# Antibody Fv design against a putative Se/S carrier protein-like domain

The binder covers an exposed helix, the loop that follows it and the edges of nearby strands on a putative Se/S carrier protein-like domain-containing protein from Eubacteriales. The sequence shown may be a single domain of that protein. All structures here are predicted, and every binding outcome is computed from them rather than measured.

Target sequence: MYCVAVLDSGNFVLSLCRALEKKGYVFEVISTPCQIAKGGCGYCLRFPEKYKDLVINEGFANLTPVREIYRVVNEVTKNRYVRIY

Starting Fv: VH: EVQLVESGGGLVQPGGSLRLSCAASGFTLSHYAMSWVRQAPGKGLEWVSLILGDTFRYYADSVKGRFIISRDNSKNTLYLQMNSLRAEDTAVYYCARIGYLSAIDVWGQGTTVTVSS VL: DIQLTQSPSFLSASVGDRVTITCRASQGKVKAVAWYQQKPGKAPKLLIYGSSKLYSGVPSRFSGSGSGTEFKLTISSLQPEDFATYYCQQMSTNIKYTFGQGTRLEIK

The two are predicted to dock like this:
């Protein structure tokens, strides 16, 4: 099961992604899905749900805090996003 | 209105235990890093503990091994279990919500703990 | 561990004065400083976050500056309600919070 994390800006997402890579965690940066985009285009971080707490903690320590997390529910024709954080 | 209300302070003998509670309203407590900060009479602010996510807990060296931070999401309440209390633990204890860039953006009014014979 | 030392520890000033309080870190690893105001018998309140960003509802006479090891809180024209104790704060990358020892600002 995958999650996406929304941060305050694309620069914050990239910074968090780099911080996680330095610790050996390689996750995807994706364009923010339209269903959860609230004010424009951007990036979010995609990762397996078992890493939810790790991603939250690293965001906090890196001063790039995670604002929201959505679980990705894969459906036949599209993905659905359920807020879990 | 966002609010934090501490309770559970009181007078306790050295070596005793006490549990502080912090009721949060106006926001979901588990979506924020939460902290305890204390202030001894006439002294400055001293960070005590922080809880983040489901599994991360952090403590000041002075309380590590004696204090346990926890929360109950169903009650939207933060706790501090204080064991093996010492006179130097005497303070007002503040519940604190962490906002942007590690800053504390919401403080409770504090609850007083007095450790004395 | 990073320690924060404020100077001065005590300051006497008059209404209308420009006041500057300095917060110095023991190491150059500090990314962001927050500043708090505390009046007797009250909880602290946030003034400045991110070293220089004014928190919502805080008067514009308050400002913050600095980077590396030295950070400053400035009150451009002191008002009667500004007499209080001021604290700086940082969080280290291993998630330890440190406060400065405080600066007490009193009426001259």

HC and LC mark the binder's heavy and light chains, each numbered sequentially. Every mutant is made from, and compared with, the best design so far, called the reference.

At the start, HC Ala33, Leu50, Leu52 and Ile98 and LC Met91, Ile95 and Tyr97 surround target Phe60 on the helix. CDR-H2 runs along target Asp53 and Asn57. Further out, HC His31 meets target Tyr85, HC Tyr100 meets target Asp8 and Arg67, and LC Lys31 rests on target Leu63.

## The two ends of the helix

HC Asp54→Ser lowers predicted affinity. This CDR-H2 aspartate forms a salt bridge with target Lys52 and a backbone hydrogen bond with target Asp53, although it also sits near Asp53's negative charge. Serine would remove both the attraction and the repulsion, but the mutant cannot be placed reliably, so the cause is uncertain.

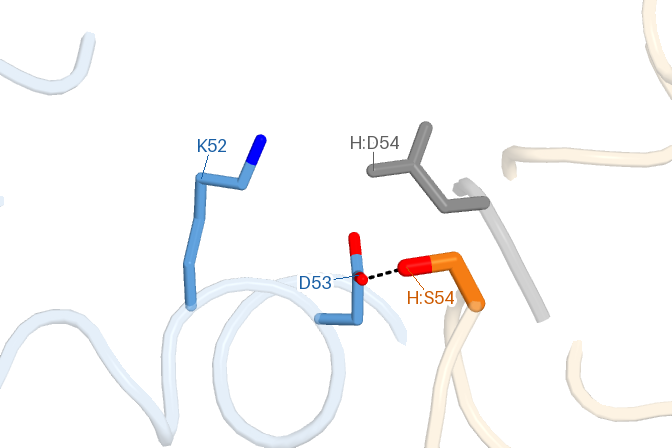
HC Asp54→Ser beside target Lys52 and Asp53, with the old side chain in gray, the new one in orange and target residues in blue. Dashes in these pictures mark polar contacts in a single prediction; the discussion ignores those that don't recur across predictions.

With LC Thr93→Lys/Ile95→Val, predicted affinity rises, and both CDR-L3 mutations enter the reference. The smaller valine keeps isoleucine's contacts with target Phe60 and Ala61. Lysine, like threonine, only grazes target Ala61, and now brushes Asn62 too. Elsewhere, HC Tyr100 gains a hydrogen bond to target Asp8 and contact with Pro65, and LC Met91 reaches target Leu63, while HC His31 and Asp54 lose some packing. The Fv may be settling differently, but neither mutation can be credited alone.

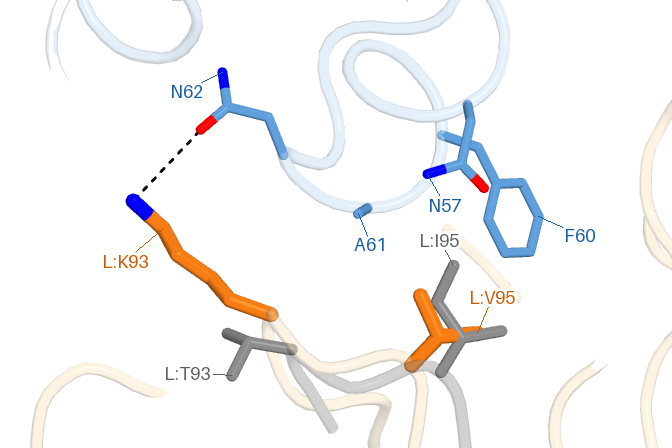
LC Thr93→Lys/Ile95→Val with target Asn57, Phe60, Ala61 and Asn62.

## The helix face and the C-terminal strand

HC His31→Tyr/Leu52→Ile is expected to help and becomes the reference. In CDR-H1, histidine has only a glancing contact with target Tyr85, whereas tyrosine lies along Arg83, Ile84 and Tyr85 and hydrogen-bonds to the Arg83 backbone. In CDR-H2, isoleucine keeps leucine's contacts with target Asn57 and Phe60 and adds the hydrophobic Ile56. HC Tyr58 also gains packing against target Asn57, and LC Lys93 against target Leu63, while HC Tyr100 lets go of target Asp8 and Pro65. From this mutant alone, either mutation could explain the gain.

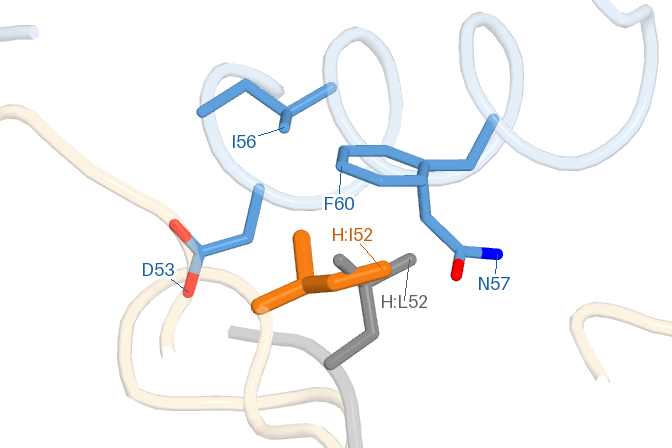
HC Leu52→Ile with target Asp53, Ile56, Asn57 and Phe60.

HC Phe56→Val/LC Tyr97→Arg makes predicted affinity fall sharply. The CDR-H2 phenylalanine spans target Asp53, Leu54 and Asn57, of which valine reaches only Asn57. The CDR-L3 arginine engages target Phe60 more than tyrosine does, including a hydrogen bond to its backbone, and HC Asp54 regains its salt bridge. However, HC Ala33 and Ile98 both lose target Phe60. Reduced helix coverage and a charge in a hydrophobic pocket are both plausible causes.

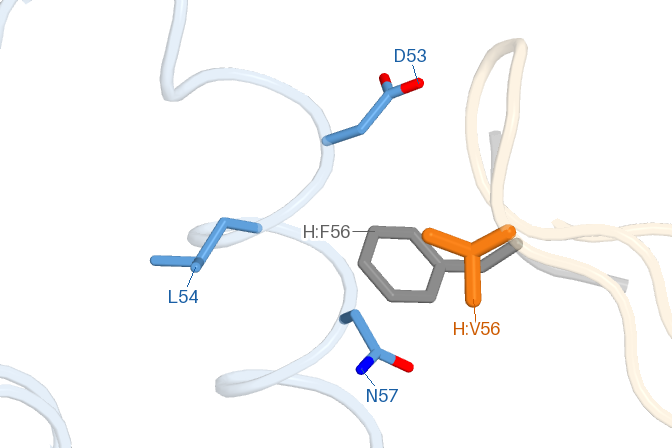
HC Phe56→Val with target Asp53, Leu54 and Asn57.

## The light-chain rim

LC Lys29→Ile raises predicted affinity and is carried forward. The CDR-L1 lysine just skims target Leu63, and isoleucine makes no consistent contact with the target, so the contacts do not explain this gain.

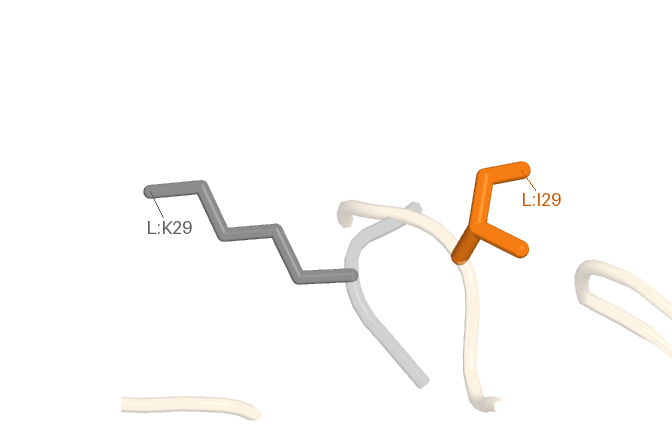
LC Lys29→Ile, with no target residue near enough to be drawn.

## Heavy-chain loops along the helix

HC Asp54→Ser, repeated on the current reference, is expected to hurt badly. Here the aspartate has its backbone hydrogen bond to target Asp53 but no salt bridge, so losing that bridge cannot be the whole explanation. The mutant's placement is again unreliable.

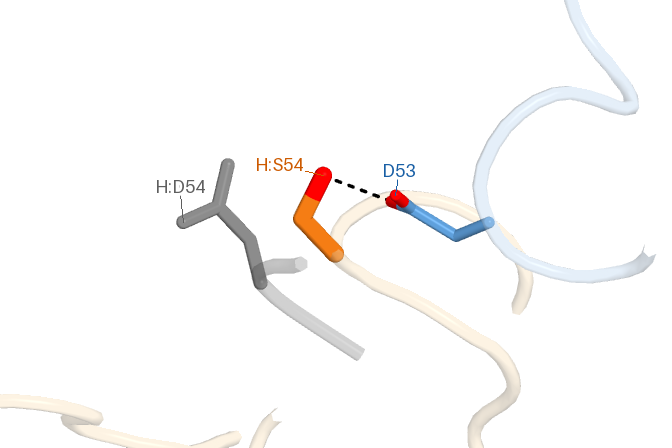
HC Asp54→Ser next to target Asp53.

For HC Asp54→Asn, predicted affinity also falls steeply. Asparagine keeps roughly the same shape and drops the charge next to target Asp53, which might look beneficial, yet no dependable binding pose emerges. Together with the serine mutants, this suggests that the carboxylate matters, perhaps for the conformation of CDR-H2.

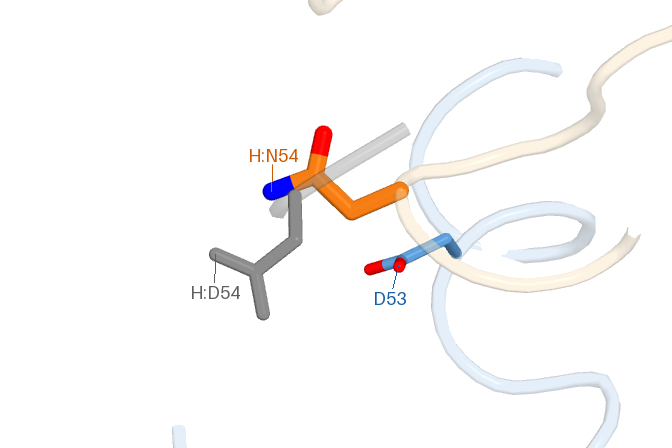
HC Asp54→Asn next to target Asp53.

HC Ile52→Leu/Leu101→Ile brings a large drop in predicted affinity. Leucine at HC 52 touches the same target residues as isoleucine: Ile56, Asn57 and Phe60. In CDR-H3, HC 101 leaves target Asp8 and Phe12 for Leu63. HC Tyr31 loses its hydrogen bond and its contact with target Ile84, and HC Phe56 loses target Leu54. Both mutations merely move a branch point, so side-chain shape appears to matter at one or both sites.

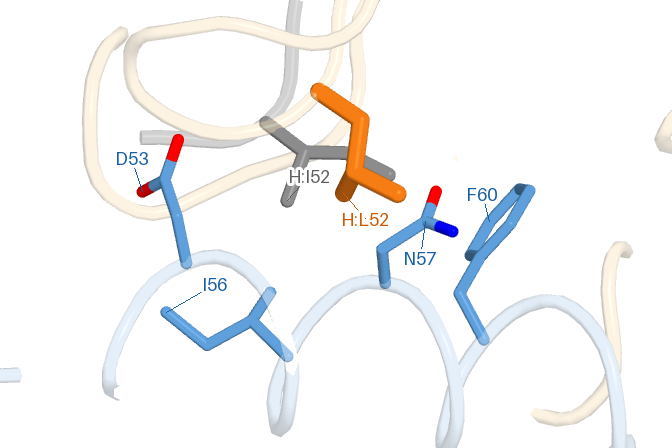
HC Ile52→Leu with target Asp53, Ile56, Asn57 and Phe60.

## CDR-H1 and the C-terminal strand

HC Ser30→Trp is expected to hurt severely. The small serine lies at the fringe of target Ile84 and Tyr85. There may be no room for an indole ring here, though the modelled pose is too uncertain to confirm that.

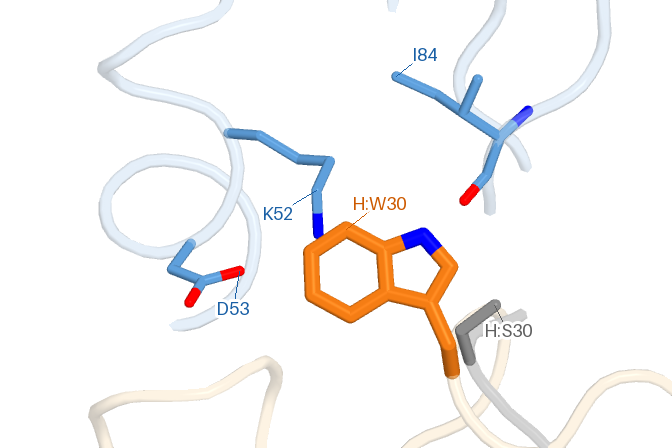
HC Ser30→Trp, laid onto the reference pose, with target Lys52, Asp53 and Ile84.

With HC Tyr31→His, predicted affinity rises, and the starting residue returns to the reference. Histidine gives up the hydrogen bond to the target Arg83 backbone but still covers Arg83, Ile84 and Tyr85, so that bond seems dispensable. The result also suggests that HC Ile52 drives the gain in the earlier double mutant.

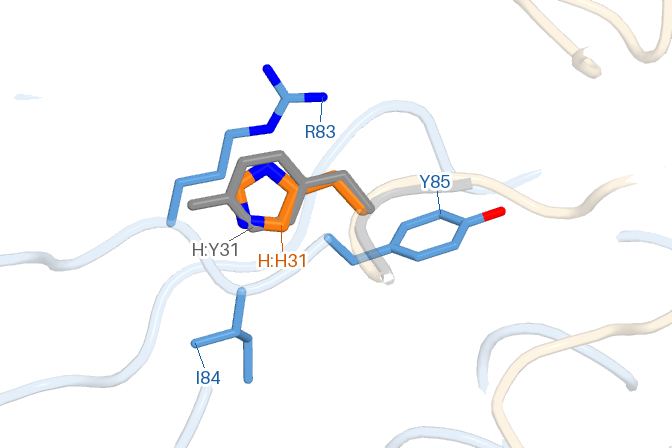
HC Tyr31→His with target Arg83, Ile84 and Tyr85.

## The CDR-H2 tip

HC Phe56→Gln cuts predicted affinity sharply. A flexible polar side chain replaces the ring lying over target Asp53, Leu54 and Asn57, and the new contacts cannot be established. As with valine at this position, the loss of a broad, flat surface is a likely cost.

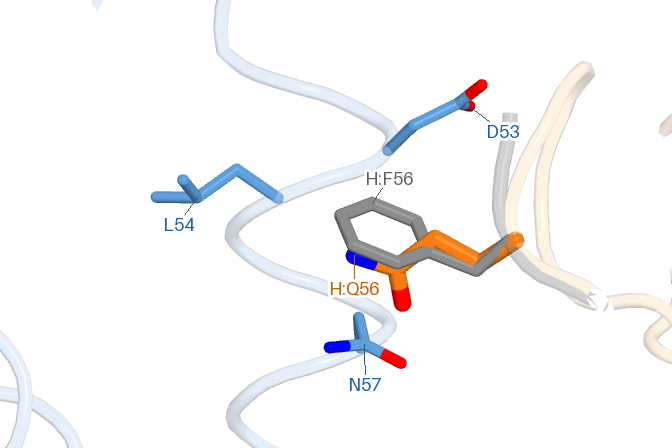
HC Phe56→Gln, laid onto the reference pose, with target Asp53, Leu54 and Asn57.

HC Thr55→Ile is expected to hurt. Threonine makes both backbone and side-chain hydrogen bonds to target Asp53. Isoleucine still touches that residue but makes neither bond, and the acidic group is probably better served by a hydroxyl than by a hydrocarbon.

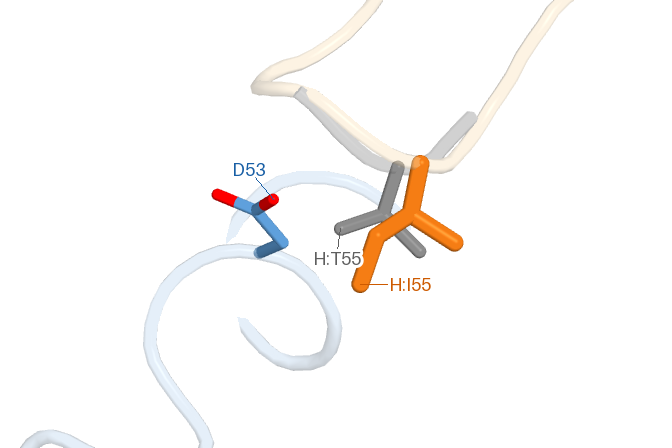
HC Thr55→Ile next to target Asp53.

## The loop after the helix

For LC Lys93→Trp, predicted affinity falls. The CDR-L3 lysine rests against target Leu63, whereas tryptophan only brushes Ala61 and Leu63. A flexible chain may follow this edge more closely than a rigid ring can.

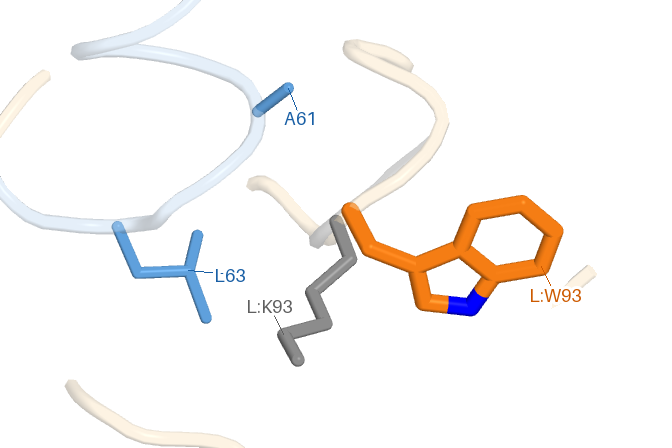
LC Lys93→Trp with target Ala61 and Leu63.

HC Tyr100→Thr/Ser102→Arg lowers predicted affinity greatly. In CDR-H3, tyrosine leans on target Arg67, which the shorter threonine scarcely reaches. Arginine replaces serine's light contacts with packing against target Phe60 and Leu63 and a hydrogen bond to the Phe60 backbone. Meanwhile, LC Met91 loses target Phe60, HC Leu101 loses target Asp8, and HC His31 loses target Ile84. The arginine may displace its neighbours, but its effect cannot be separated from the loss of tyrosine.

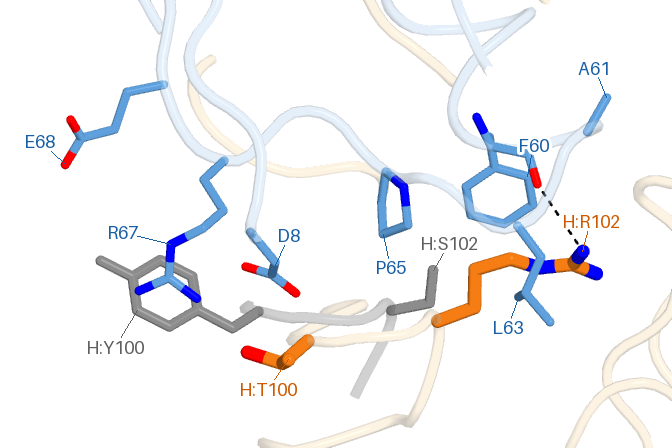
HC Tyr100→Thr/Ser102→Arg with target Asp8, Phe60, Leu63, Pro65 and Arg67 among the residues drawn.

HC Ser102→Gly is expected to hurt a great deal. Serine only grazes target Phe60 and Pro65, and glycine still grazes Phe60. The larger changes are indirect: HC Leu50, Thr55 and Leu101 lose packing against target Phe60, Asp53 and Phe12, respectively. Serine may support a CDR-H3 shape that glycine loosens and arginine crowds.

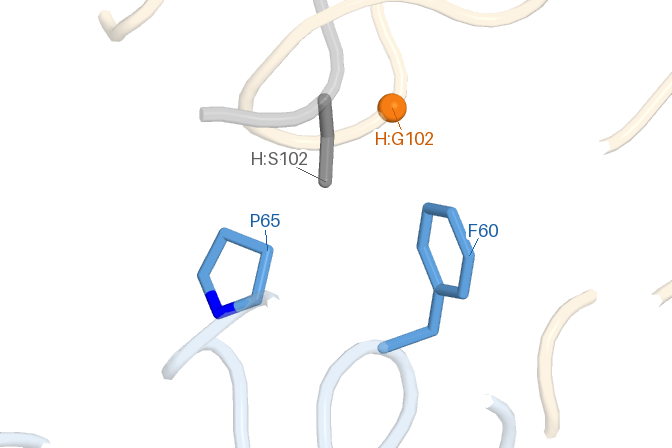
HC Ser102→Gly with target Phe60 and Pro65.

## The strand edge and the pocket around target Phe60

With HC His31→Phe, predicted affinity plunges. Histidine covers target Arg83, Ile84 and Tyr85, while phenylalanine finds no stable contact. HC Leu50 also loses target Phe60, and LC Met91 loses target Leu63. Since histidine and tyrosine can both occupy this strand edge, it seems to favor a ring bearing a polar group.

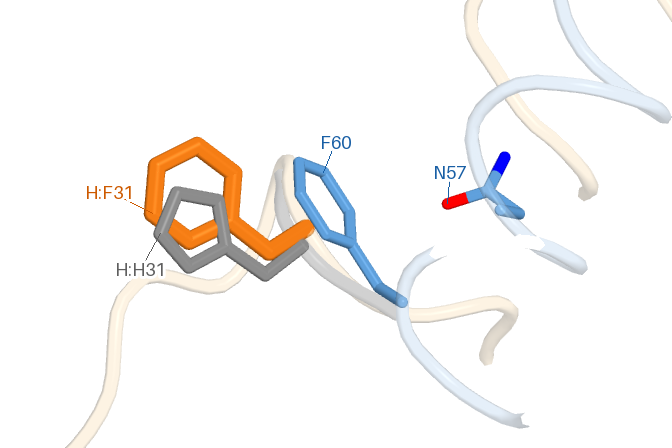
HC His31→Phe, with the reference binder laid onto the mutant's pose, and target Asn57 and Phe60.

HC Ile98→Asn/LC Met91→Ile causes a large fall in predicted affinity. The CDR-H3 isoleucine sits against target Phe60, while the polar asparagine keeps no lasting contact. In CDR-L3, methionine bridges target Phe60 and Leu63, but isoleucine reaches only Phe60. HC Ser102 gains packing against that ring, apparently too little to compensate. Either mutation could be responsible.

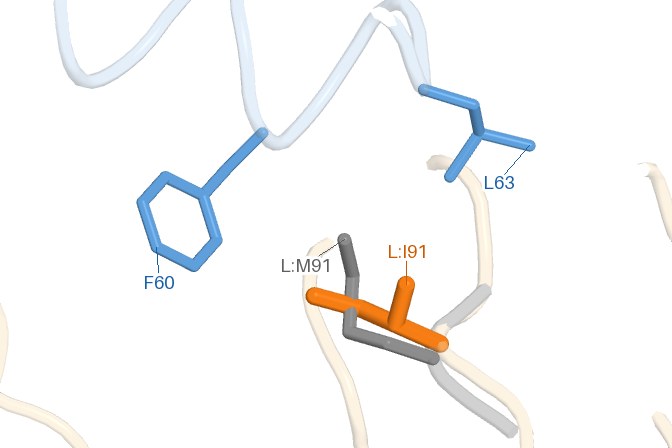
LC Met91→Ile with target Phe60 and Leu63.

## The whole interface

The best design carries HC Leu52→Ile and LC Lys29→Ile/Thr93→Lys/Ile95→Val. Its predicted affinity is far above that of the starting Fv, and its interface is modelled with confidence.

Final Fv: VH: EVQLVESGGGLVQPGGSLRLSCAASGFTLSHYAMSWVRQAPGKGLEWVSLIIGDTFRYYADSVKGRFIISRDNSKNTLYLQMNSLRAEDTAVYYCARIGYLSAIDVWGQGTTVTVSS VL: DIQLTQSPSFLSASVGDRVTITCRASQGIVKAVAWYQQKPGKAPKLLIYGSSKLYSGVPSRFSGSGSGTEFKLTISSLQPEDFATYYCQQMSKNVKYTFGQGTRLEIK

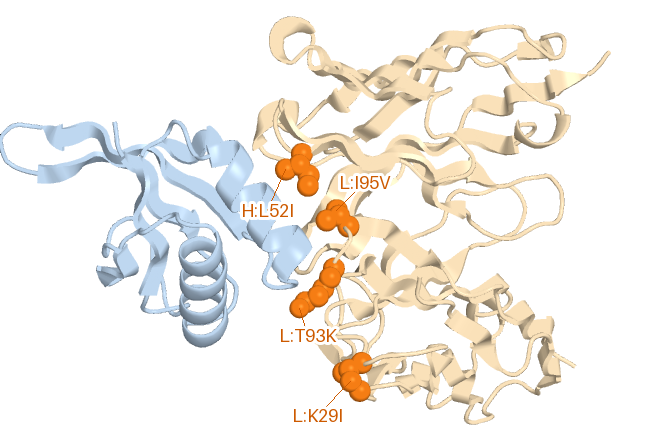
The final complex, with the target in pale blue, the binder in pale orange and side chains that differ from the start as orange spheres.

The predictions favor a hydrophobic pocket around target Phe60, lined by HC Ala33, Leu50, Ile52 and Ile98 and LC Met91 and Val95. Along the helix near target Asp53 and Asn57, they favor aspartate at HC 54, a hydrogen-bonding threonine at HC 55 and an aromatic ring at HC 56. The target's C-terminal strand suits a polar ring at HC 31, with histidine ahead of tyrosine. In CDR-H3, HC Ser102 is preferred, as are HC Tyr100 and Leu101, although those two are tested only in double mutants. At the rim, lysine is favored over tryptophan at LC 93, and isoleucine over lysine at LC 29.

The predictions argue against bulk at HC 30, phenylalanine at HC 31, glycine at HC 102 and neutral replacements for HC Asp54, despite the like charge beside it. Less directly, they also discourage adding charged or polar side chains to the pocket, where a new hydrogen bond can come with the loss of surrounding packing.